Substitutions in a minibinder against the U3 small nucleolar ribonucleoprotein protein IMP3

The target was the U3 small nucleolar ribonucleoprotein protein IMP3, from Ecdysozoa.

Target sequence: MVRKLKFHEKKLLKKVDFIAWEADNNLHEIKIMKKYHLKKREEYTLYNKISREIREVARKIKTLDQNDPFRTECSSKLLEKCYILGLIPTKWDLALVDKITASSFCRRRLPVMMVKTKMAENIKAATEFIEQGHVRIGPDLVKDPAFLVSRYLEDFITWVDTSAIRKHVLNYNDEVSLVFLLIVAKFR

Starting binder sequence: MTLREFLEKAREALEKYERNGNPGYLEMAMWFLNELEADMDDLEVDDAGLEAEMKALRAVVKAKQKQQ

Predicted starting complex, target first:
């Protein structure tokens, strides 16, 4: 599932794509799209736009009085959201927000996370598994390779099987023995 | 953050601007109002009271921005 766009963001993005396309952004865009297997240019443009907006609000927060509890609260809320989304490694330093780029979002895509956790060998294979309906996140089947995985959801990426996902944890401990028994029964 | 929390943060930012003159707070107030409006549009919220409060506060913030 592609991250939900606000209506205002969708409208602005279409205008930029149609009217104000710049040639030098094409080379970097193509490199990123190939590296992370993005299917649509709009995905990269969206990630880039959101990363810029996040950095802009961080810049605004930096202009506030340093000892003001209001600044601290705004900073904490922004950092927490970025951290939960997996865009920054810790939530204590507003300067980390300056490093958020479109690549930060691409690394949170479901196929990329599957490769990181060694559920798939490469992004192409992971994408195929997702599109074929072999992957769940918690109770939900996910067929959208553009799904962005939050830190809350990282540990809940699992394979779909015949025994349903909620039984996966129980069978995980005994999975080898069950498969072994089925194999042995076939050769007996 | 709830929709009402966005509105209240915009009010807090405006009040701080009025006390200290730091234009960053005025910019933050406008930012919270813009996010509130976008979220209300996305969620198709039908709360005439919230919308009226948002529009009233936006008018005040815009007037202050012109005076900077």
């Amino acid at each position: 599932m592609v991250r939900k766009l606000k209506f205002h963001e969708k409208k602005l993005l279409k205008k930029v794509d149609f009217i104000a396309w710049e040639a030098d952004n094409n080379l970097h865009e193509i490199k990123i799209m190939k590296k992370y297997h993005l299917k649509k240019r709009e995905e990269y443009t969206l990630y880039n736009k959101i990363s810029r907006e996040i950095r802009e609000v961080a810049r605004k927060i930096k202009t506030l009085d340093q000892n003001d509890p209001f600044r601290t609260e705004c900073s904490s809320k922004l950092l927490e959201k970025c951290y939960i989304l997996g865009l920054i490694p810790t939530k204590w330093d507003l300067a980390l927000v300056d490093k958020i780029t479109a690549s930060s979002f691409c690394r949170r895509r479901l196929p990329v996370m599957m490769v990181k956790t060694k559920m798939a060998e490469n992004i192409k294979a992971a994408t195929e598994f997702i599109e074929q309906g072999h992957v769940r996140i918690g109770p939900d089947l996910v067929k959208d390779p553009a799904f962005l995985v939050s830190r809350y959801l990282e540990d809940f990426i699992t394979w779909v099987d015949t025994s349903a996902i909620r039984k996966h944890v129980l069978n995980y401990n005994d999975e080898v023995s069950l498969v072994f028994l089925l194999i042995v029964a076939k050769f007996r | 953050m709830t929709l009402r929390e966005f509105l209240e943060k915009a009010r807090e930012a405006l009040e701080k601007y009025e006390r200290n003159g730091n234009p960053g707070y005025l910019e933050m107030a406008m930012w919270f109002l813009n996010e509130l409006e976008a979220d209300m549009d996305d969620l198709e919220v039908d709360d005439a009271g919230l919308e009226a409060e948002m529009k009233a506060l936006r008018a005040v913030v815009k007037a202050k921005q012109k005076q900077q």

All structures and effects described here were computed, and none was measured.

In predicted binding, the A13G variant improved on the starting design. Ala13, in the binder's first helix, had rested against target Phe70, which glycine only grazed. The pose shifted: binder Lys9, Met28 and Trp31 gained packing against target Glu73, Phe70 and Lys77, respectively, while binder Asn20 and Asn22 lost their hydrogen bonds to target Asp65, and Met28 left target Lys60. Removing the methyl group may have let the helices settle better around Phe70. This variant became the reference.

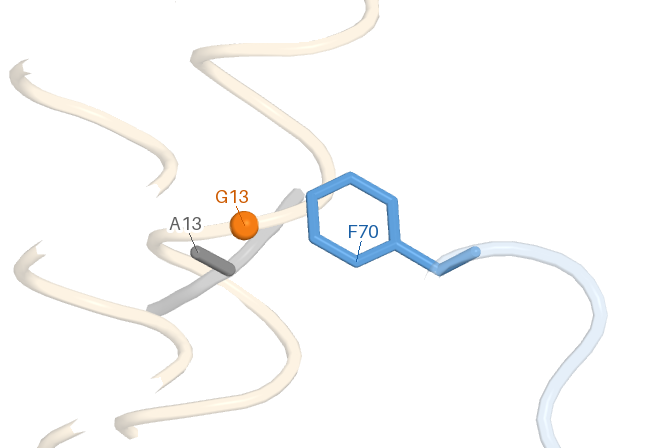
A13G beside target Phe70, with the old side chain in gray, the new one in orange and target residues in blue. Only one of the repeated predictions is pictured each time, with dashes for its possible hydrogen bonds; a bond that most other predictions lack is treated as absent in the text.

Against that reference, G24A was predicted to bind more weakly. Gly24, in the binder's second helix, had lain at the edge of contact with target Thr63 and Leu64. Alanine brushed these and Lys60 without gaining real packing. The contacts offered no clear explanation, though there may have been little room for a methyl group.

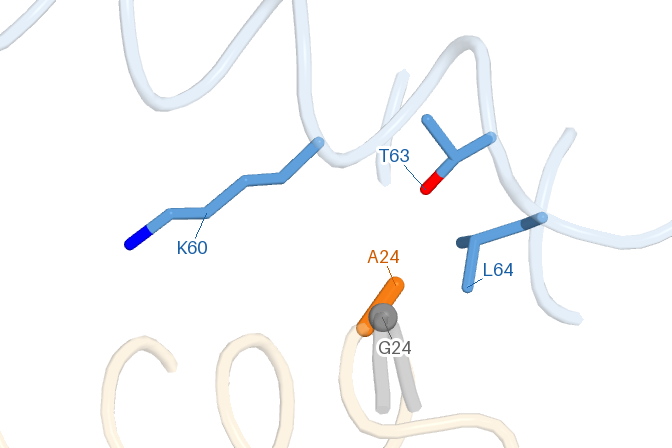
G24A with target Lys60, Thr63 and Leu64.

The E12F variant's predicted affinity fell below the reference. Glu12, in the first helix, had leaned on target Phe70, close to the like charge of target Glu73. Phenylalanine kept the Phe70 contact and removed that repulsion, but binder Lys9 lost its packing against Glu73, and binder Lys16 its packing against target Asp68 and Phe70. The ring probably cost its neighbors more than it contributed.

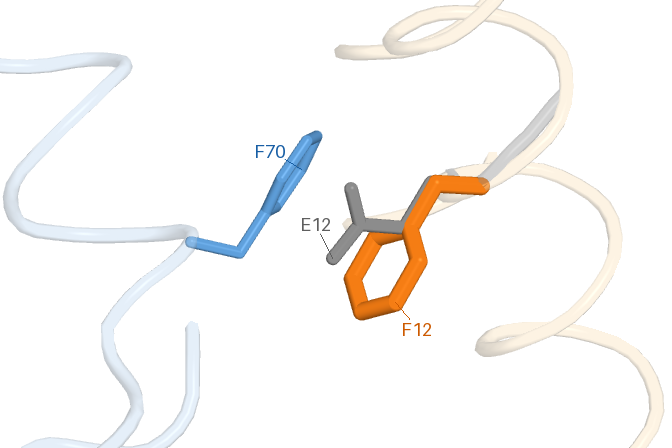
E12F with target Phe70, the old binder superimposed on the new pose.

With M28V, predicted binding dropped sharply. Met28 had reached from the second helix into a hydrophobic patch formed by target Ile61, Leu64, Phe70 and Cys74, and the variant could not be placed reliably on the target. Valine is also nonpolar, but it is short, branched close to the backbone and less suited to a helix, so it probably could not fill the same space.

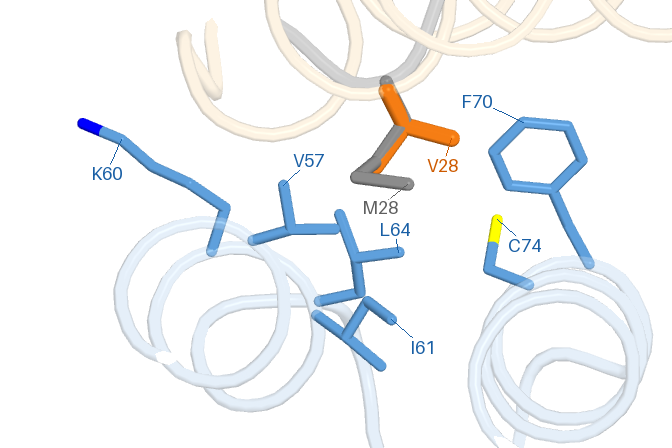
M28V superimposed on the earlier pose, with target Val57, Lys60, Ile61, Leu64, Phe70 and Cys74.

Once K55E was introduced, the modelled interaction stayed about the same. Neither lysine nor glutamate at this third-helix position made a lasting contact with the target, which probably explained why reversing the charge mattered so little. Elsewhere, binder Glu35 lost its packing against target Lys81. The substitution was not kept.

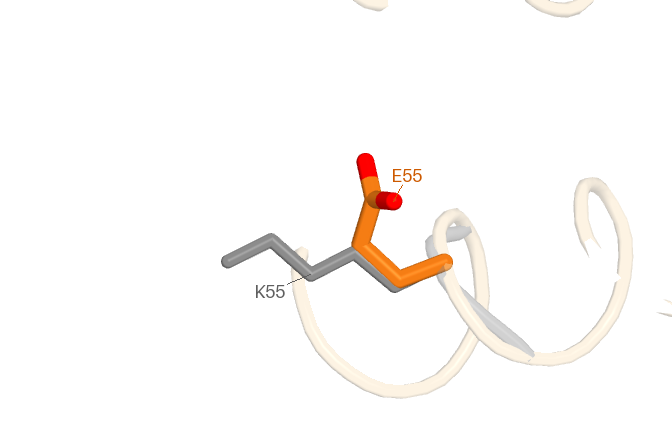
K55E, the old binder superimposed on the new pose, with no target residue near enough to draw.

As for the variant combining N22V and M28D, predicted binding was severely impaired. No trustworthy pose emerged. Asn22, in the loop before the second helix, had hydrogen-bonded to the backbone of target Thr63, which a valine side chain cannot do. Aspartate at 28 would have brought a charge into the hydrophobic patch, a likely problem given the valine result there, although this pair did not separate the effects.

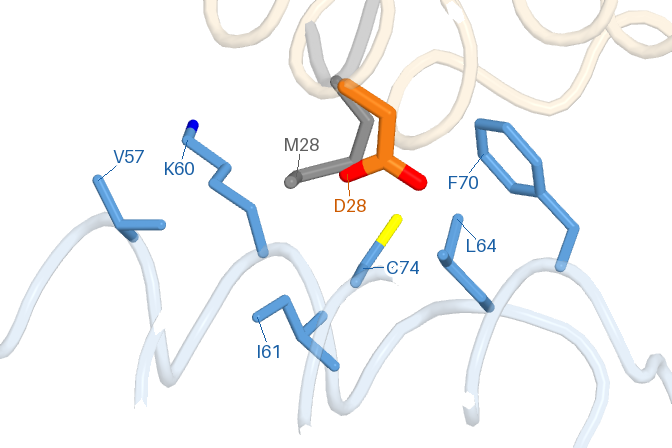
M28D superimposed on the earlier pose, with target Val57, Lys60, Ile61, Leu64, Phe70 and Cys74.

Compared with the reference, F32L came out stronger in the prediction. Phe32, a helical turn beyond Met28, had contacted target Phe70 and Cys74. Leucine retained only Phe70, while binder Met28 regained its contact with target Lys60. A smaller, more flexible hydrophobic side chain may have let the second helix sit more comfortably. The variant became the new reference.

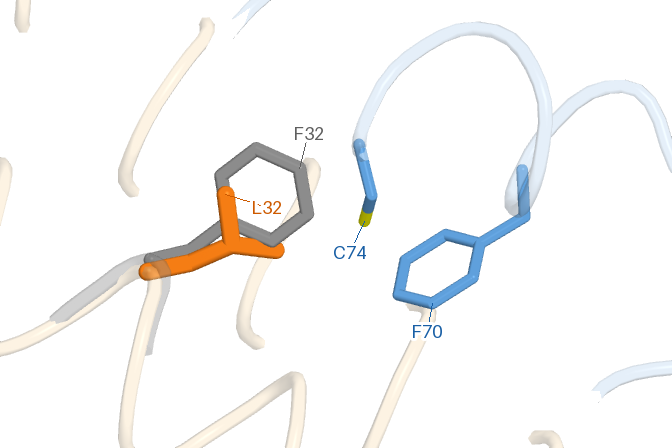
F32L with target Phe70 and Cys74, the old binder superimposed on the new pose.

The F6Y variant's affinity was expected to stay about level. Phe6, in the first helix, had lain against target Lys77. Tyrosine preserved that contact and added a hydrogen bond to the lysine, and binder Asp39 gained a salt bridge with target Lys81. Such polar contacts compete with water, which may be why they brought no clear benefit. Phe6 was retained.

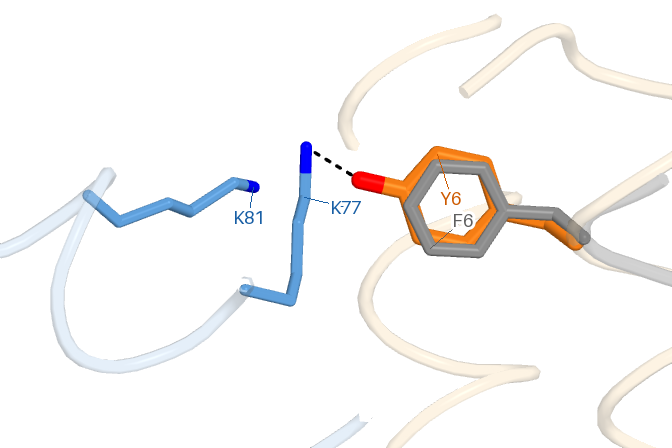
F6Y with target Lys77 and Lys81.

For K16F together with Y25I, predicted binding went down steeply. The model found no dependable arrangement of the complex. Lys16, in the first helix, had contacted target Phe70 and formed a salt bridge with Asp68. Tyr25, in the second, had nestled against target Leu64, Asp68 and Phe70, hydrogen-bonding to Asp68 and the backbone of Asp65. Neither replacement could supply those polar interactions, but their shares of the loss were unresolved.

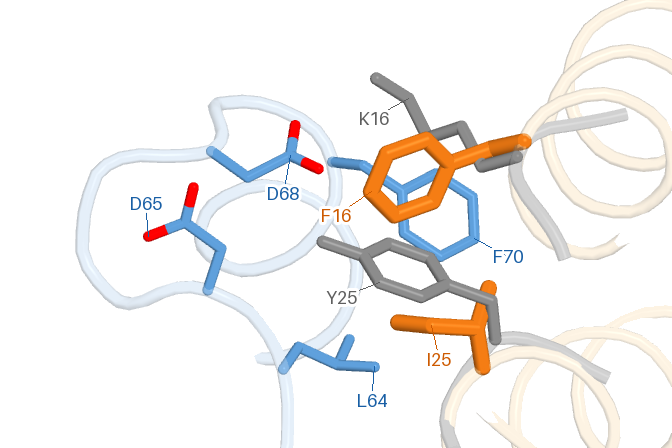
K16F and Y25I superimposed on the earlier pose, with target Leu64, Asp65, Asp68 and Phe70.

When N22V and E35D were introduced together, the computed interaction persisted at about the same strength. Valine gave up the hydrogen bond to target Thr63. In the second helix, Glu35 had lain against target Lys81 and paired with its charge; aspartate kept that salt bridge and both touched and paired with target Lys77. Binder Leu32 also reached Lys77, while Met28 lost target Leu64. Gains and losses may have cancelled, but the tolerance of Val22 pointed to M28D as the main trouble in the earlier pair. Neither substitution was kept.

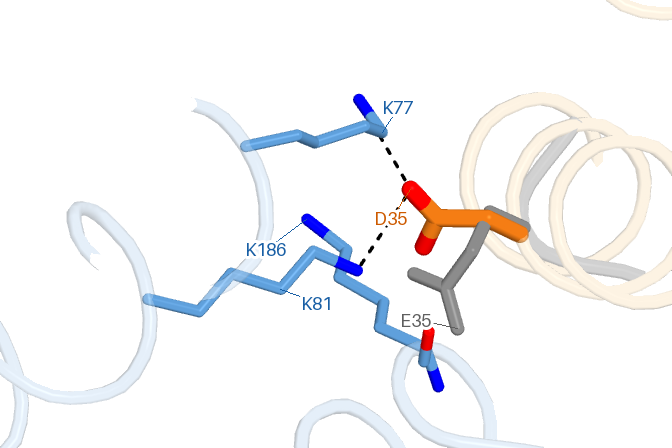
E35D with target Lys77, Lys81 and Lys186, the old binder superimposed on the new pose.

In terms of predicted binding, D39Y was essentially unchanged. Asp39, late in the second helix, had only skimmed target Lys77, and tyrosine found no stable partner, although binder Met1 gained contact with that lysine. The position seemed too peripheral for a large ring to help, and the reference stood.

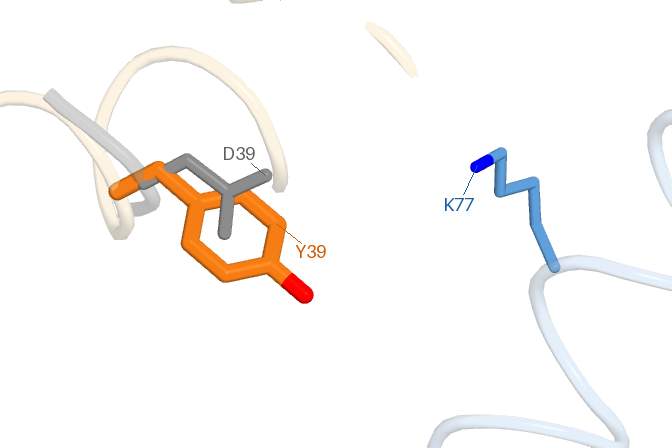
D39Y with target Lys77.

Relative to the reference, K9E with E35P was predicted to be far weaker. The complex had no reliable pose. Binder Lys9 had contacted target Phe70 and formed a salt bridge with Glu73, so glutamate would have set like charges together. Proline at 35 removed the charge partner of target Lys81 and could have distorted the second helix. Either might have been enough.

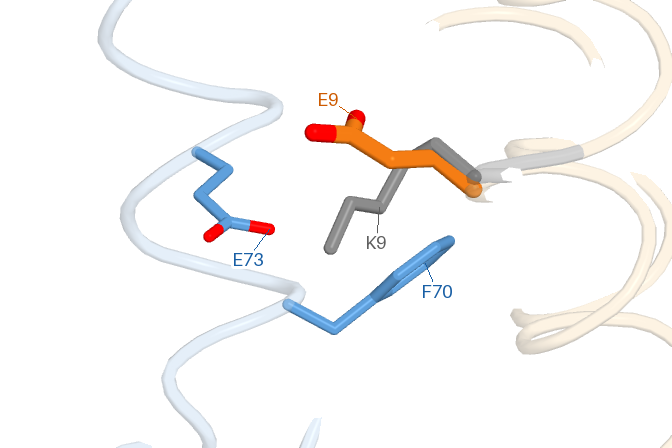
K9E superimposed on the earlier pose, with target Phe70 and Glu73.

The expected affinity of the variant carrying K9I and D39E rose above the reference. Isoleucine lost the salt bridge but still fitted against target Phe70 and Glu73, while Glu39 made no persistent contact. Binder Met1 gained contact with target Lys77, and binder Glu12 no longer sat near Glu73. Nonpolar packing at position 9 was a plausible source of the gain, though neither substitution was tested alone. Both entered the reference.

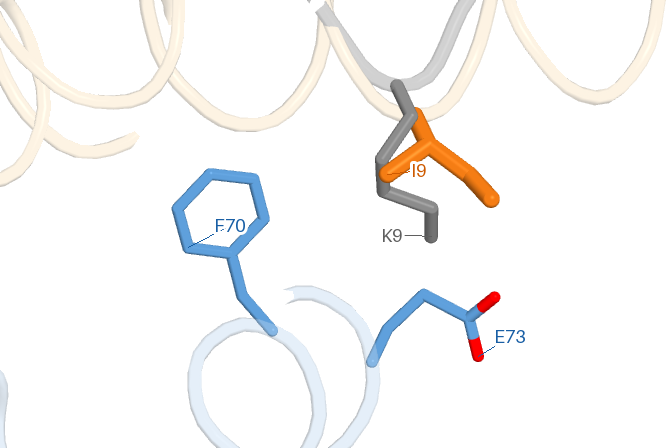
K9I with target Phe70 and Glu73.

With R4Q, predicted binding stayed about where it was. Although in the first helix, neither arginine nor glutamine engaged the target consistently, so the lost positive charge apparently had no role in the interface. Arg4 remained.

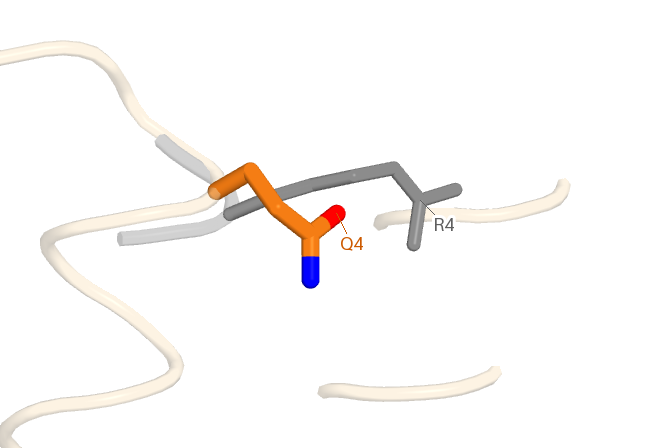
R4Q, with no target residue near enough to draw.

Once Y25E was introduced, the modelled interaction weakened drastically. The binder could no longer be positioned with any certainty. Glutamate lacked the ring that had covered target Leu64 and Phe70, and would have replaced a hydrogen-bond donor with a negative charge beside target Asp68. This single substitution suggested that losing Tyr25 could also have accounted for the earlier result with Y25I and K16F.

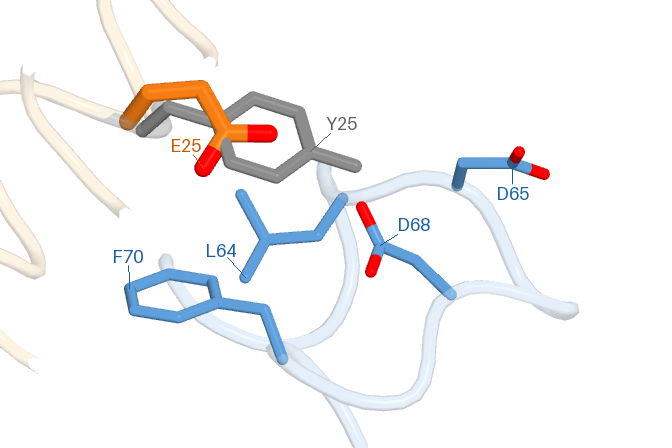
Y25E superimposed on the earlier pose, with target Leu64, Asp65, Asp68 and Phe70.

For E27F, predicted binding improved. Glu27, in the second helix, had lain against target Lys60 without forming a salt bridge. Phenylalanine kept that contact and extended to target Glu56 and Val57, probably covering the valine and the aliphatic stems of the charged residues. Binder Met28 lost contact with Lys60, while Glu35 regained packing against target Lys81. The substitution was kept.

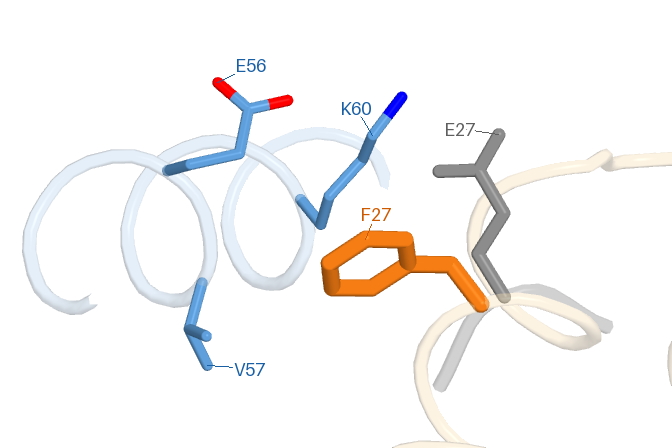
E27F with target Glu56, Val57 and Lys60.

That variant was the best overall. It carried K9I, A13G, E27F, F32L and D39E, had a confidently modelled interface and was predicted to bind far better than the starting design.

Final binder sequence: MTLREFLEIAREGLEKYERNGNPGYLFMAMWLLNELEAEMDDLEVDDAGLEAEMKALRAVVKAKQKQQ

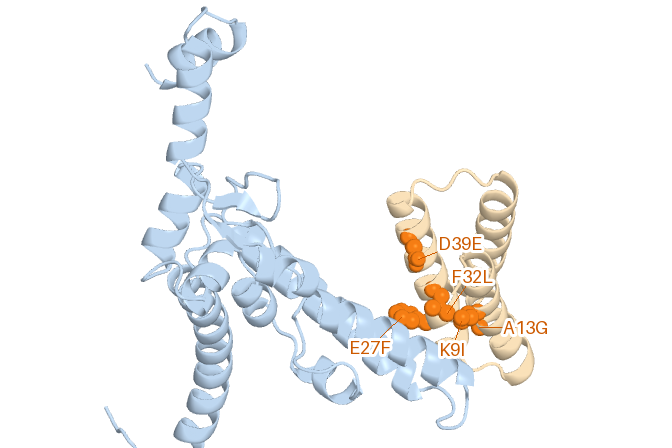
The final complex, with the target in pale blue, the binder in pale orange and side chains that differ from the start as orange spheres.

Taken together, the predictions favored a binder that covered the target's hydrophobic surface around Val57, Ile61, Leu64, Phe70 and Cys74. On the binder, they favored a long, flexible nonpolar side chain at 28, as in methionine, and tyrosine at 25, offering both a ring and hydrogen bonding toward target Asp65 and Asp68. Around these, they preferred phenylalanine at 27, leucine at 32 and glycine at 13 and 24, and probably isoleucine at 9. Binder Trp31, never varied, lay against target Val57, Lys77 and Leu78. At the margins, the best models paired binder Lys16 with target Asp68 and an acidic residue at 35 with target Lys81, though neither position was changed alone.

The predictions disfavored a short or charged residue at 28, replacing Tyr25, a phenylalanine ring at 12, and the combination of glutamate at 9 with proline at 35. Extra polar contacts to target Lys77 and Lys81 offered little, as did the single substitutions at binder positions 4, 39 and 55.